Interviewer: A tryptophan sits in a helix near the C-terminus of our target, a group-specific protein from the Terrabacteria group. The target's sequence is: MFKGYCFIEKDGQFCPAVNLVNAQETWNYVNLQKRIFPEVRICDEDDFTVVHALDGKIVFPQEWVEMEKKMNEVS

The starting binder is this nanobody: QVQLQESGGGLVQAGGSLRLSCAASGNSISNYIVGWYRQAPGKERELVASITSGGGTYYADSVKGRFTISRDNAKNTVYLQMNSLKPEDTAVYYCAALEDDGGDLPPGAAAFIDYWGQGTQVTVSS

Computed backbone of the complex, before any changes:
């Protein structure tokens, strides 16, 4: 179980948390929301950040940063 | 529940080869993304290679062309063939599995892994 936070303003106001149950749901959520919000954080049950996006780009975890780069490359 | 057991690690000279096996028990892994992670002393755990339920593969840039991941669903086992080994490949290698929901799922990030193996040591001497 993960919690998604979309920030209207970096380090500021954010929308009510969204529950996310797995990696696929989380990936889809982050990729959609990072286009709208300046900051998106996904946290685990202990409130540690497990995914972080800033200014439309995933910045953590590194595996997802690399996947985002591959998806943005000209095929 | 899935239990993962790695085997095939050991000591090998630079330029040598090893084949790691990840045998699953308790349930089929045919619908799982399976990956190999490694952790060297003083470094963070990193994804080395993964294979989706449909056979799609991912490799970290540091191992492309040298390592090959494969799966044998009939044996409920995933393999990592490691060729042209370098001292930089020295690490504990972990097998990991996460459920494949059939989407465009990225290579697994450690926080999302459903099952971990116990790890097997690979040491590459110069």
């Amino acid at each position: 179980m993960f919690k998604g936070y979309c920030f209207i303003e970096k380090d500021g106001q954010f929308c009510p948390a969204v529950n996310l149950v797995n990696a696929q749901e989380t990936w889809n959520y982050v990729n959609l929301q990072k286009r709208i919000f300046p900051e998106v954080r996904i946290c685990d049950e202990d409130d540690f950040t497990v995914v972080h996006a800033l200014d439309g780009k995933i910045v953590f975890p590194q595996e997802w940063v690399e996947m985002e780069k591959k998806m943005n490359e000209v095929s | 529940q899935v239990q993962l057991q790695e085997s095939g690690g050991g000591l090998v000279q630079a330029g040598g080869s090893l084949r790691l096996s990840c045998a699953a028990s308790g349930n089929s892994i045919s619908n799982y993304i399976v990956g190999w992670y490694r952790q060297a002393p003083g470094k963070e755990r990193e994804l080395v290679a993964s294979i989706t339920s449909g056979g799609g593969t991912y490799y970290a840039d540091s191992v492309k062309g040298r390592f090959t991941i494969s799966r044998d669903n009939a044996k409920n086992t995933v393999y990592l063939q490691m060729n042209s080994l370098k001292p930089e490949d020295t690490a504990v290698y972990y097998c990991a599995a996460l459920e494949d929901d059939g989407g465009d799922l990225p290579p697994g990030a450690a926080a999302f892994i459903d099952y971990w193996g116990q790890g097997t040591q690979v040491t590459v001497s110069s």

That tryptophan is the target's W64, with numbering sequential along each chain. What kind of evidence do we have?

Designer: Every structure is computed, as is every verdict that a change strengthens, weakens or maintains binding; nothing is measured. Each variant is compared with the working design, the best so far. Initially that is the starting nanobody, which the model cannot place reliably on the target.

Interviewer: Take D101S, G108T and A109S, in the nanobody's CDR3 loop, where no contacts can yet be assigned.

Designer: The set is predicted to be harmless but brings no gain. The pose remains uncertain, and we keep the starting sequence.

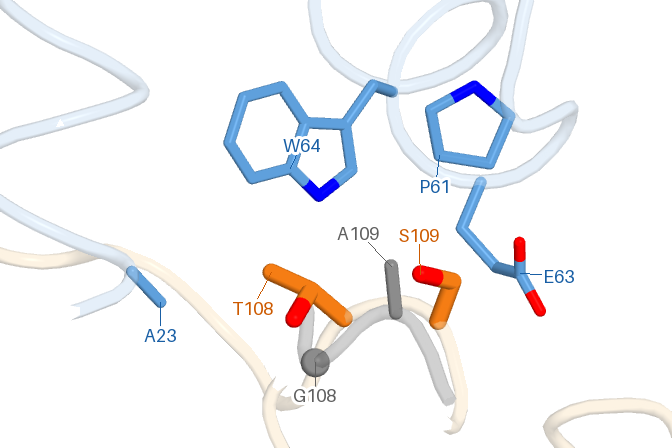
A109S and G108T near target A23, P61, E63 and W64, with old side chains gray, new ones orange and target residues blue. Throughout, dashed lines are the polar contacts of just the one model drawn; the text goes by what most predictions agree on, which may be fewer bonds.

Interviewer: What about larger side chains in that loop, with P107F, G108N and A111Y?

Designer: Predicted binding is weaker. Neither version docks convincingly, so there are no contacts to explain why.

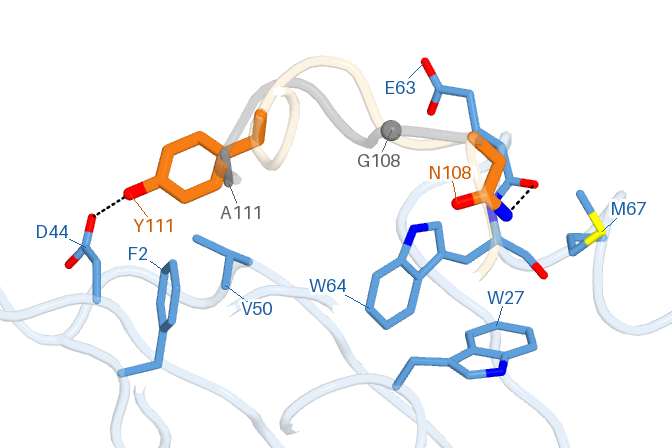
A111Y and G108N, with target residues including F2, W27, V50 and W64.

Interviewer: And G103I, P107V and F112T, also in CDR3 and without known partners?

Designer: This variant is less likely to bind, by the model, and its position stays unresolved. Losing an aromatic ring could matter, but so could stiffening the loop by removing a glycine.

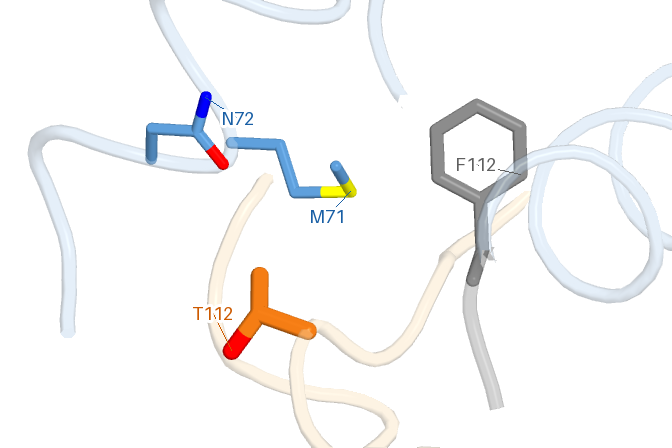
F112T near target M71 and N72, with the old binder laid onto the new pose.

Interviewer: Suppose Y58V in CDR2 joins D104E and F112L in CDR3.

Designer: Predicted affinity is lower, still without a trustworthy pose. Both variants that remove F112 fare badly, although neither tests it alone.

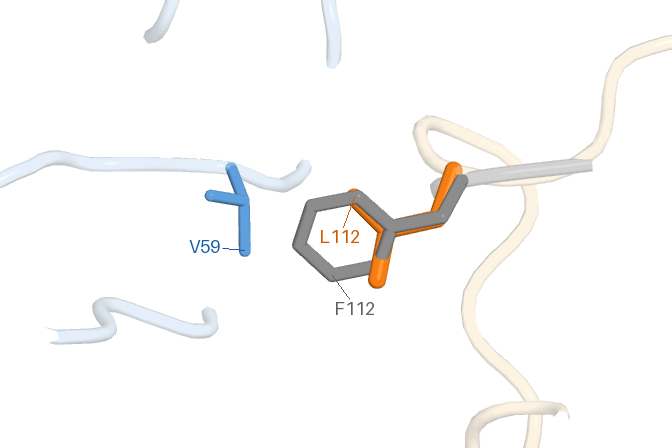
F112L near target V59, with the old binder laid onto the new pose.

Interviewer: S53T adds just a methyl group in CDR2, at a residue with no assigned contact. Does that register?

Designer: Predicted binding is essentially unchanged and the placement no clearer, so the working design stands.

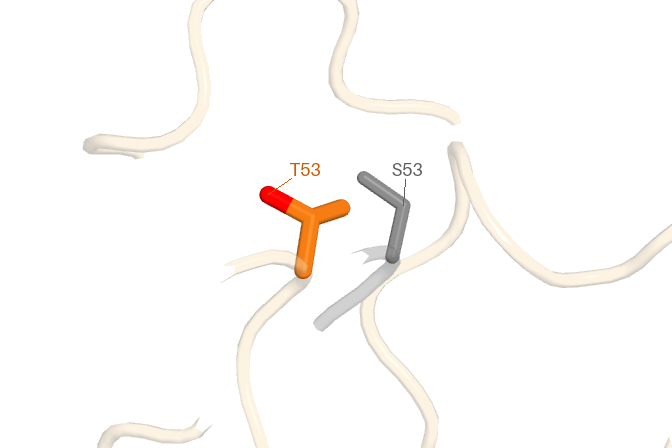
S53T, with no target residue close enough to be drawn.

Interviewer: How about Y58E in CDR2, with L98W and D104Y in CDR3?

Designer: The combination is predicted to be harmful. The extra CDR3 aromatics bring no dependable pose, leaving the cause open.

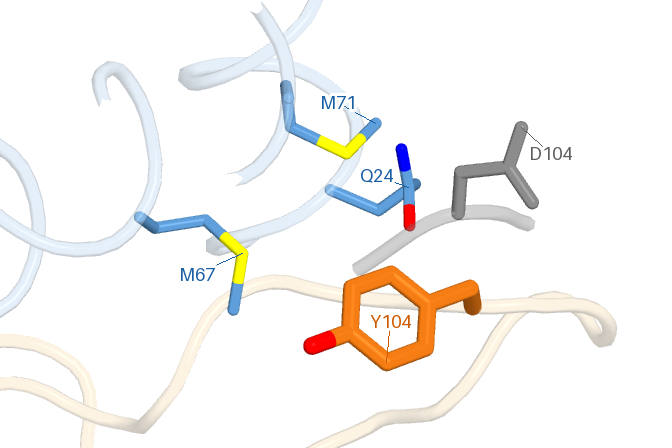
D104Y beside target Q24, M67 and M71.

Interviewer: Consider E99R, P106W, P107I and G108L, again CDR3 residues with no established partners.

Designer: Predicted binding is stronger, and this becomes the working design. There is now a credible pose: W106 lies against the target's M67 and K70, and I107 against E63 and M67. L108 only grazes E63 and W64, while R99 makes no lasting contact. Methionine offers a pliable, nonpolar surface that plausibly suits tryptophan and isoleucine. Removing the prolines may also let the loop reshape, so no single replacement gets the credit.

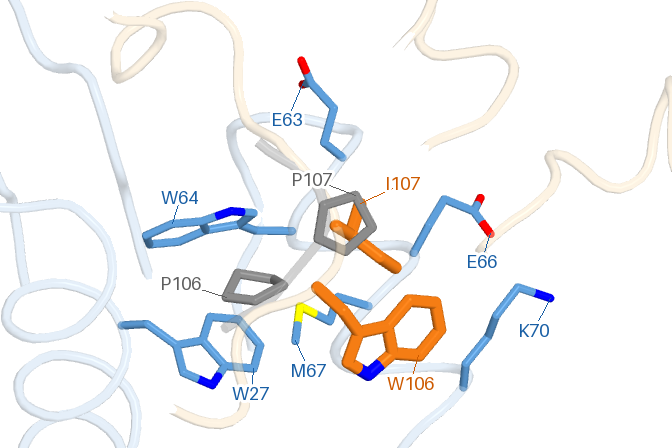
P107I and P106W, with target W27, E63, W64, E66, M67 and K70.

Interviewer: In that pose, binder L98 rests on target A23, D104 hydrogen-bonds to Q24, and A109 contacts E63 and W64. What do L98E, D104N and A109V do?

Designer: They lower predicted affinity, so we leave them. E98 and N104 keep the old contacts, and V109 adds the target's P61. Binder W106 gains M71 and F112 gains N22, but binder Y37 and L47 lose E63, and Y58 loses K70. The nanobody may be tilting, though these exchanges don't identify a culprit.

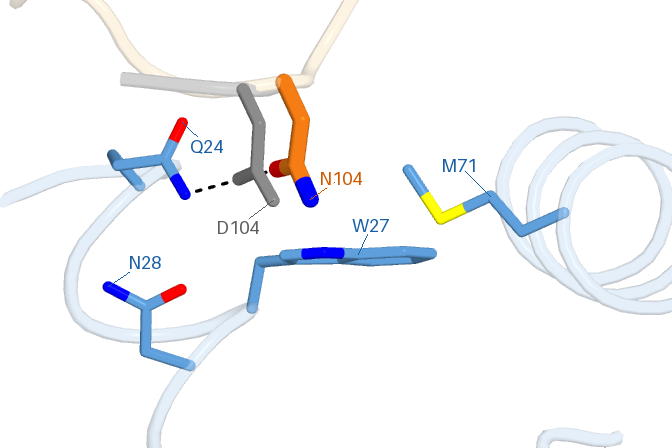
D104N, with target Q24, W27, N28 and M71.

Interviewer: What of L108K, A110D and F112Y? L108 brushes the target, A110's backbone hydrogen-bonds to E63, and F112 nestles among F2, A23, T26, V51 and W64.

Designer: This variant is far less likely to bind, by the model, and the pose is no longer reliable. Tyrosine may push a hydroxyl into a largely nonpolar pocket, and aspartate may repel the target's E63.

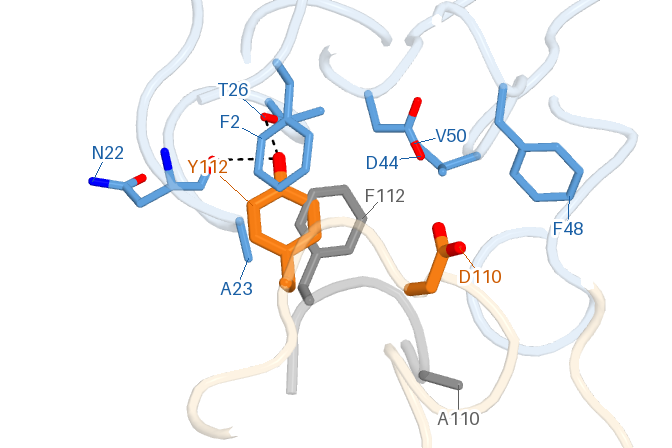
F112Y and A110D, with target residues including F2, A23, T26 and V50.

Interviewer: L98F, L105I and A111V all stay hydrophobic. L98 touches target A23 and A111 touches V50. L105 fits against A23, Q24, W27, W64 and M67, with a backbone hydrogen bond to Q24.

Designer: Predicted binding is much weaker, with no convincing placement left. Shape probably matters as well as hydrophobicity: isoleucine branches closer to the backbone than leucine, and the other replacements add bulk.

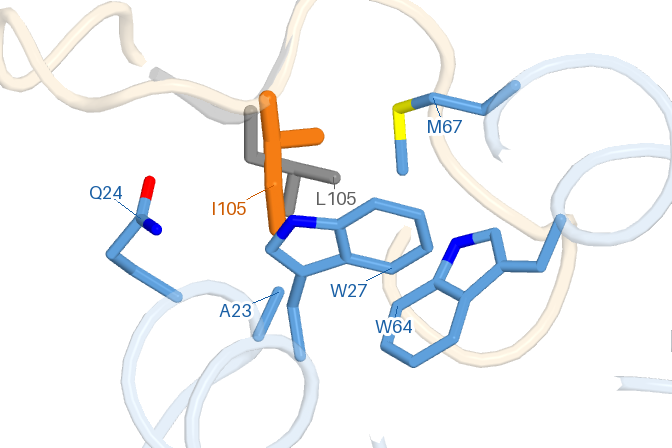
L105I among target A23, Q24, W27, W64 and M67.

Interviewer: Now L98E and D104N return, accompanied by D101S. The old residues at 98 and 104 meet target A23 and Q24, and D101 skims N22.

Designer: This set is predicted to be helpful, and we carry all three forward. S101 settles against Q24, N104 keeps the hydrogen bonding, E98 only just reaches A23, and binder F112 gains N22. Shedding negative charge beside an acidic target may help. The earlier result with L98E and D104N suggests that their companion matters.

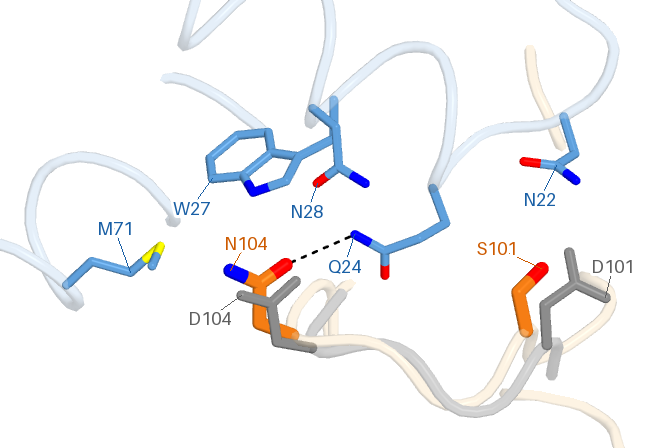
D104N and D101S, with target N22, Q24, W27, N28 and M71.

Interviewer: Try V34T, A109V and A110K. V34, in CDR1, has no regular partner; A109 contacts target E63 and W64, and A110's backbone bonds to E63.

Designer: Predicted affinity falls, and the working design stays. T34 remains out of contact, and K110 loses the bond without forming a salt bridge. V109 reaches P61, binder N104 gains W27 and M71, and W106 gains M71, while the Y37, L47 and Y58 contacts disappear again. Disturbing position 110 is one possible cause.

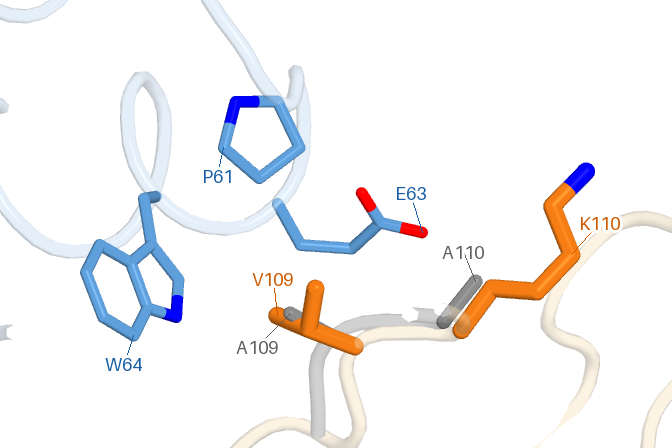
A109V and A110K beside target P61, E63 and W64.

Interviewer: And if A109V, from that same spot by E63 and W64, comes with S53T and G56R? Neither CDR2 residue consistently meets the target.

Designer: Then predicted affinity is higher, and the variant becomes the working design. V109 adds P61, and W106 adds M71; T53 and R56 have no steady partners. The Y37, L47 and Y58 contacts go here too, so their loss alone cannot explain the earlier setbacks. Arginine might favor this acidic target at a distance, but that is untested.

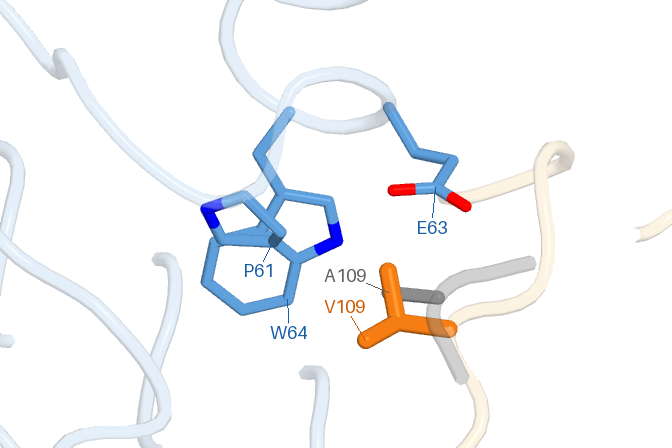
A109V, with target P61, E63 and W64.

Interviewer: What happens with N104D, W106P, I107V and V109S? N104 bonds to target Q24, W106 covers M67, K70 and M71, I107 meets E63 and M67, and V109 meets P61, E63 and W64.

Designer: They are predicted to be very harmful. P106 and V107 retain only M67, S109 only W64, and D104 only the backbone bond to Q24. Binder L105 trades M67 for W64. The smaller side chains probably leave too much of the target's helix uncovered.

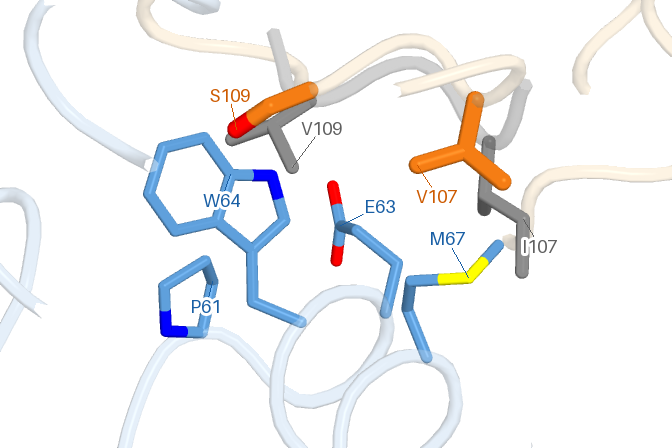
I107V and V109S, with target P61, E63, W64 and M67.

Interviewer: How do G103H, L105Q and A111L fare? G103 hardly reaches target Q24, L105 lies among A23, Q24, W27 and M67, and A111 sits against V50.

Designer: Predicted affinity drops sharply, and the model cannot settle on a pose. Glutamine puts a polar amide on a mostly nonpolar patch, while leucine may crowd V50; either could contribute.

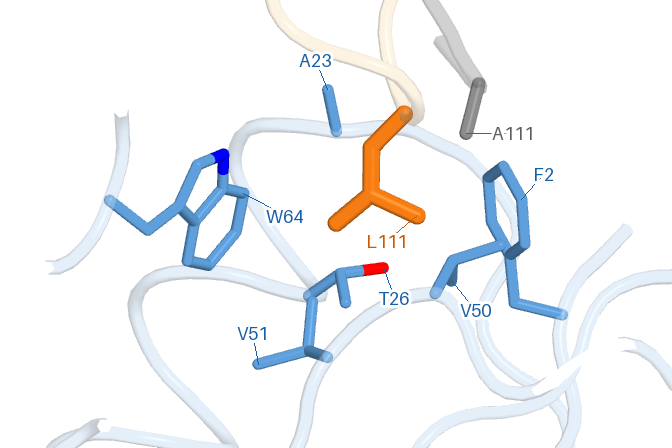
A111L, with target F2, A23, T26, V50, V51 and W64.

Interviewer: Take Y58N, I107W and A111K. Y58 has a glancing contact with target E66, I107 leans on E63 and M67, and A111 on V50.

Designer: By the model, this variant is much less likely to bind, and its placement is uncertain. Tryptophan may be too large at 107. Every variant enlarging A111 has fared poorly, which suggests limited room, though other replacements always came along.

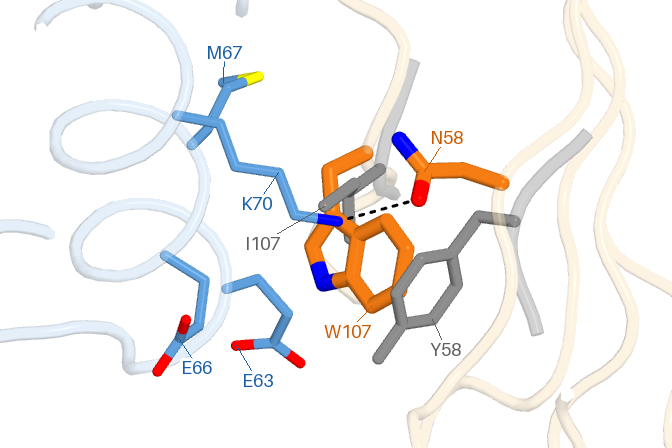
I107W and Y58N, with target E63, E66, M67 and K70.

Interviewer: What about I33N in CDR1, with T52N and G54N in CDR2? None of the old residues is in steady contact.

Designer: Predicted binding is stronger, so all three enter the working design. The asparagines have no steady partners either, and binder N104 even loses its backbone bond to target Q24. The contacts don't explain this gain.

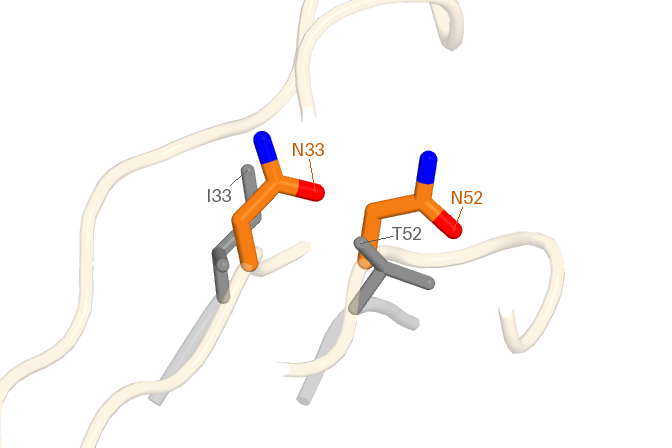
I33N and T52N, with no target residue close enough to be drawn.

Interviewer: And V109N alone, where the valine rests on target P61, E63 and W64?

Designer: That replacement is predicted to be helpful, and we keep it. N109 stays against P61 and W64 and hydrogen-bonds to the backbone of target V50. Binder I107 gains a backbone bond to W64, and framework L47 regains E63. These apparently outweigh F112 losing V51 and the binder's K64 approaching the like-charged target K70. The amide seems to reach a partner that valine cannot bond to, and that the shorter serine missed.

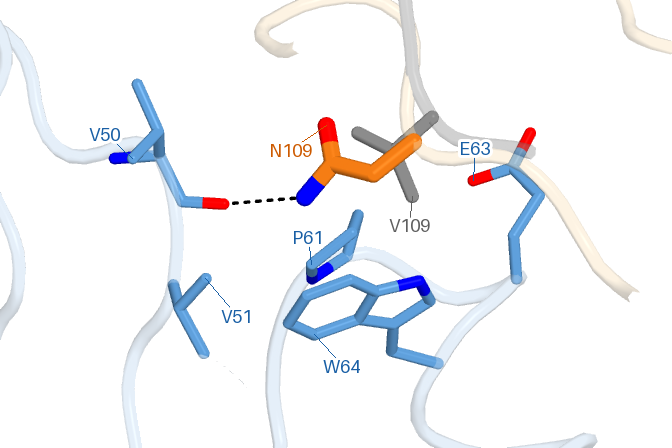
V109N, with target V50, V51, P61, E63 and W64.

Interviewer: Consider Y58T, L105G and W106F. Y58 grazes target E66, L105 contacts A23, Q24, W27 and M67, and W106 spans M67, K70 and M71.

Designer: Predicted binding is far weaker, and no reliable pose survives. Glycine removes the leucine side chain entirely and phenylalanine offers less surface than tryptophan, so lost packing is a likely cause.

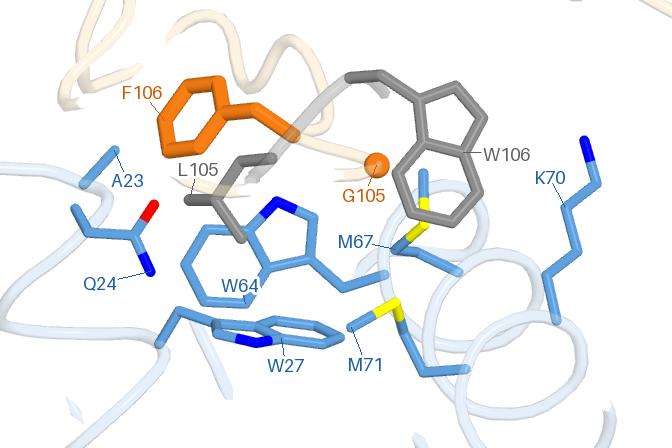
L105G and W106F, with target A23, Q24, W27, W64, M67, K70 and M71.

Interviewer: Which design comes out best overall?

Designer: The working design reached with V109N, which has a confidently modelled interface and far higher predicted affinity than the start. Its sequence is: QVQLQESGGGLVQAGGSLRLSCAASGNSISNYNVGWYRQAPGKERELVASINTNGRTYYADSVKGRFTISRDNAKNTVYLQMNSLKPEDTAVYYCAAERDSGGNLWILNAAFIDYWGQGTQVTVSS

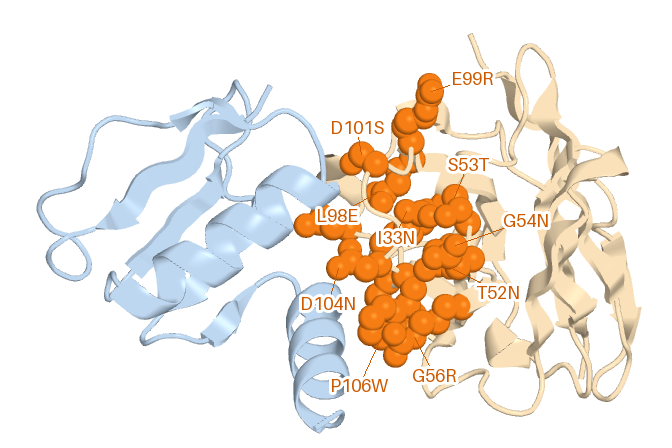
The final complex, with the target pale blue, the binder pale orange and side chains that differ from the start as orange spheres.

Interviewer: So what does this target want from a binder?

Designer: The predictions favor a CDR3 that lays well-fitted nonpolar side chains across the target's helices. That means leucine at 105 against A23, W27 and M67; tryptophan at 106 over M67, K70 and M71; and isoleucine at 107 along E63, E66, M67 and K70. A small alanine at 111 suits V50, and phenylalanine at 112 sits among F2, N22, A23, T26, V50 and W64.

They also favor amides with a hydrogen-bond partner: binder N104 for target Q24, and N109 for the V50 backbone. Only the latter's benefit is isolated by a single replacement.

What they discourage, always on evidence from combined replacements, is changing L105 or F112, shrinking W106, enlarging I107 or A111, and putting a charge at 110. Around the target's W64, they favor close fit and a well-placed hydrogen bond over bulk alone.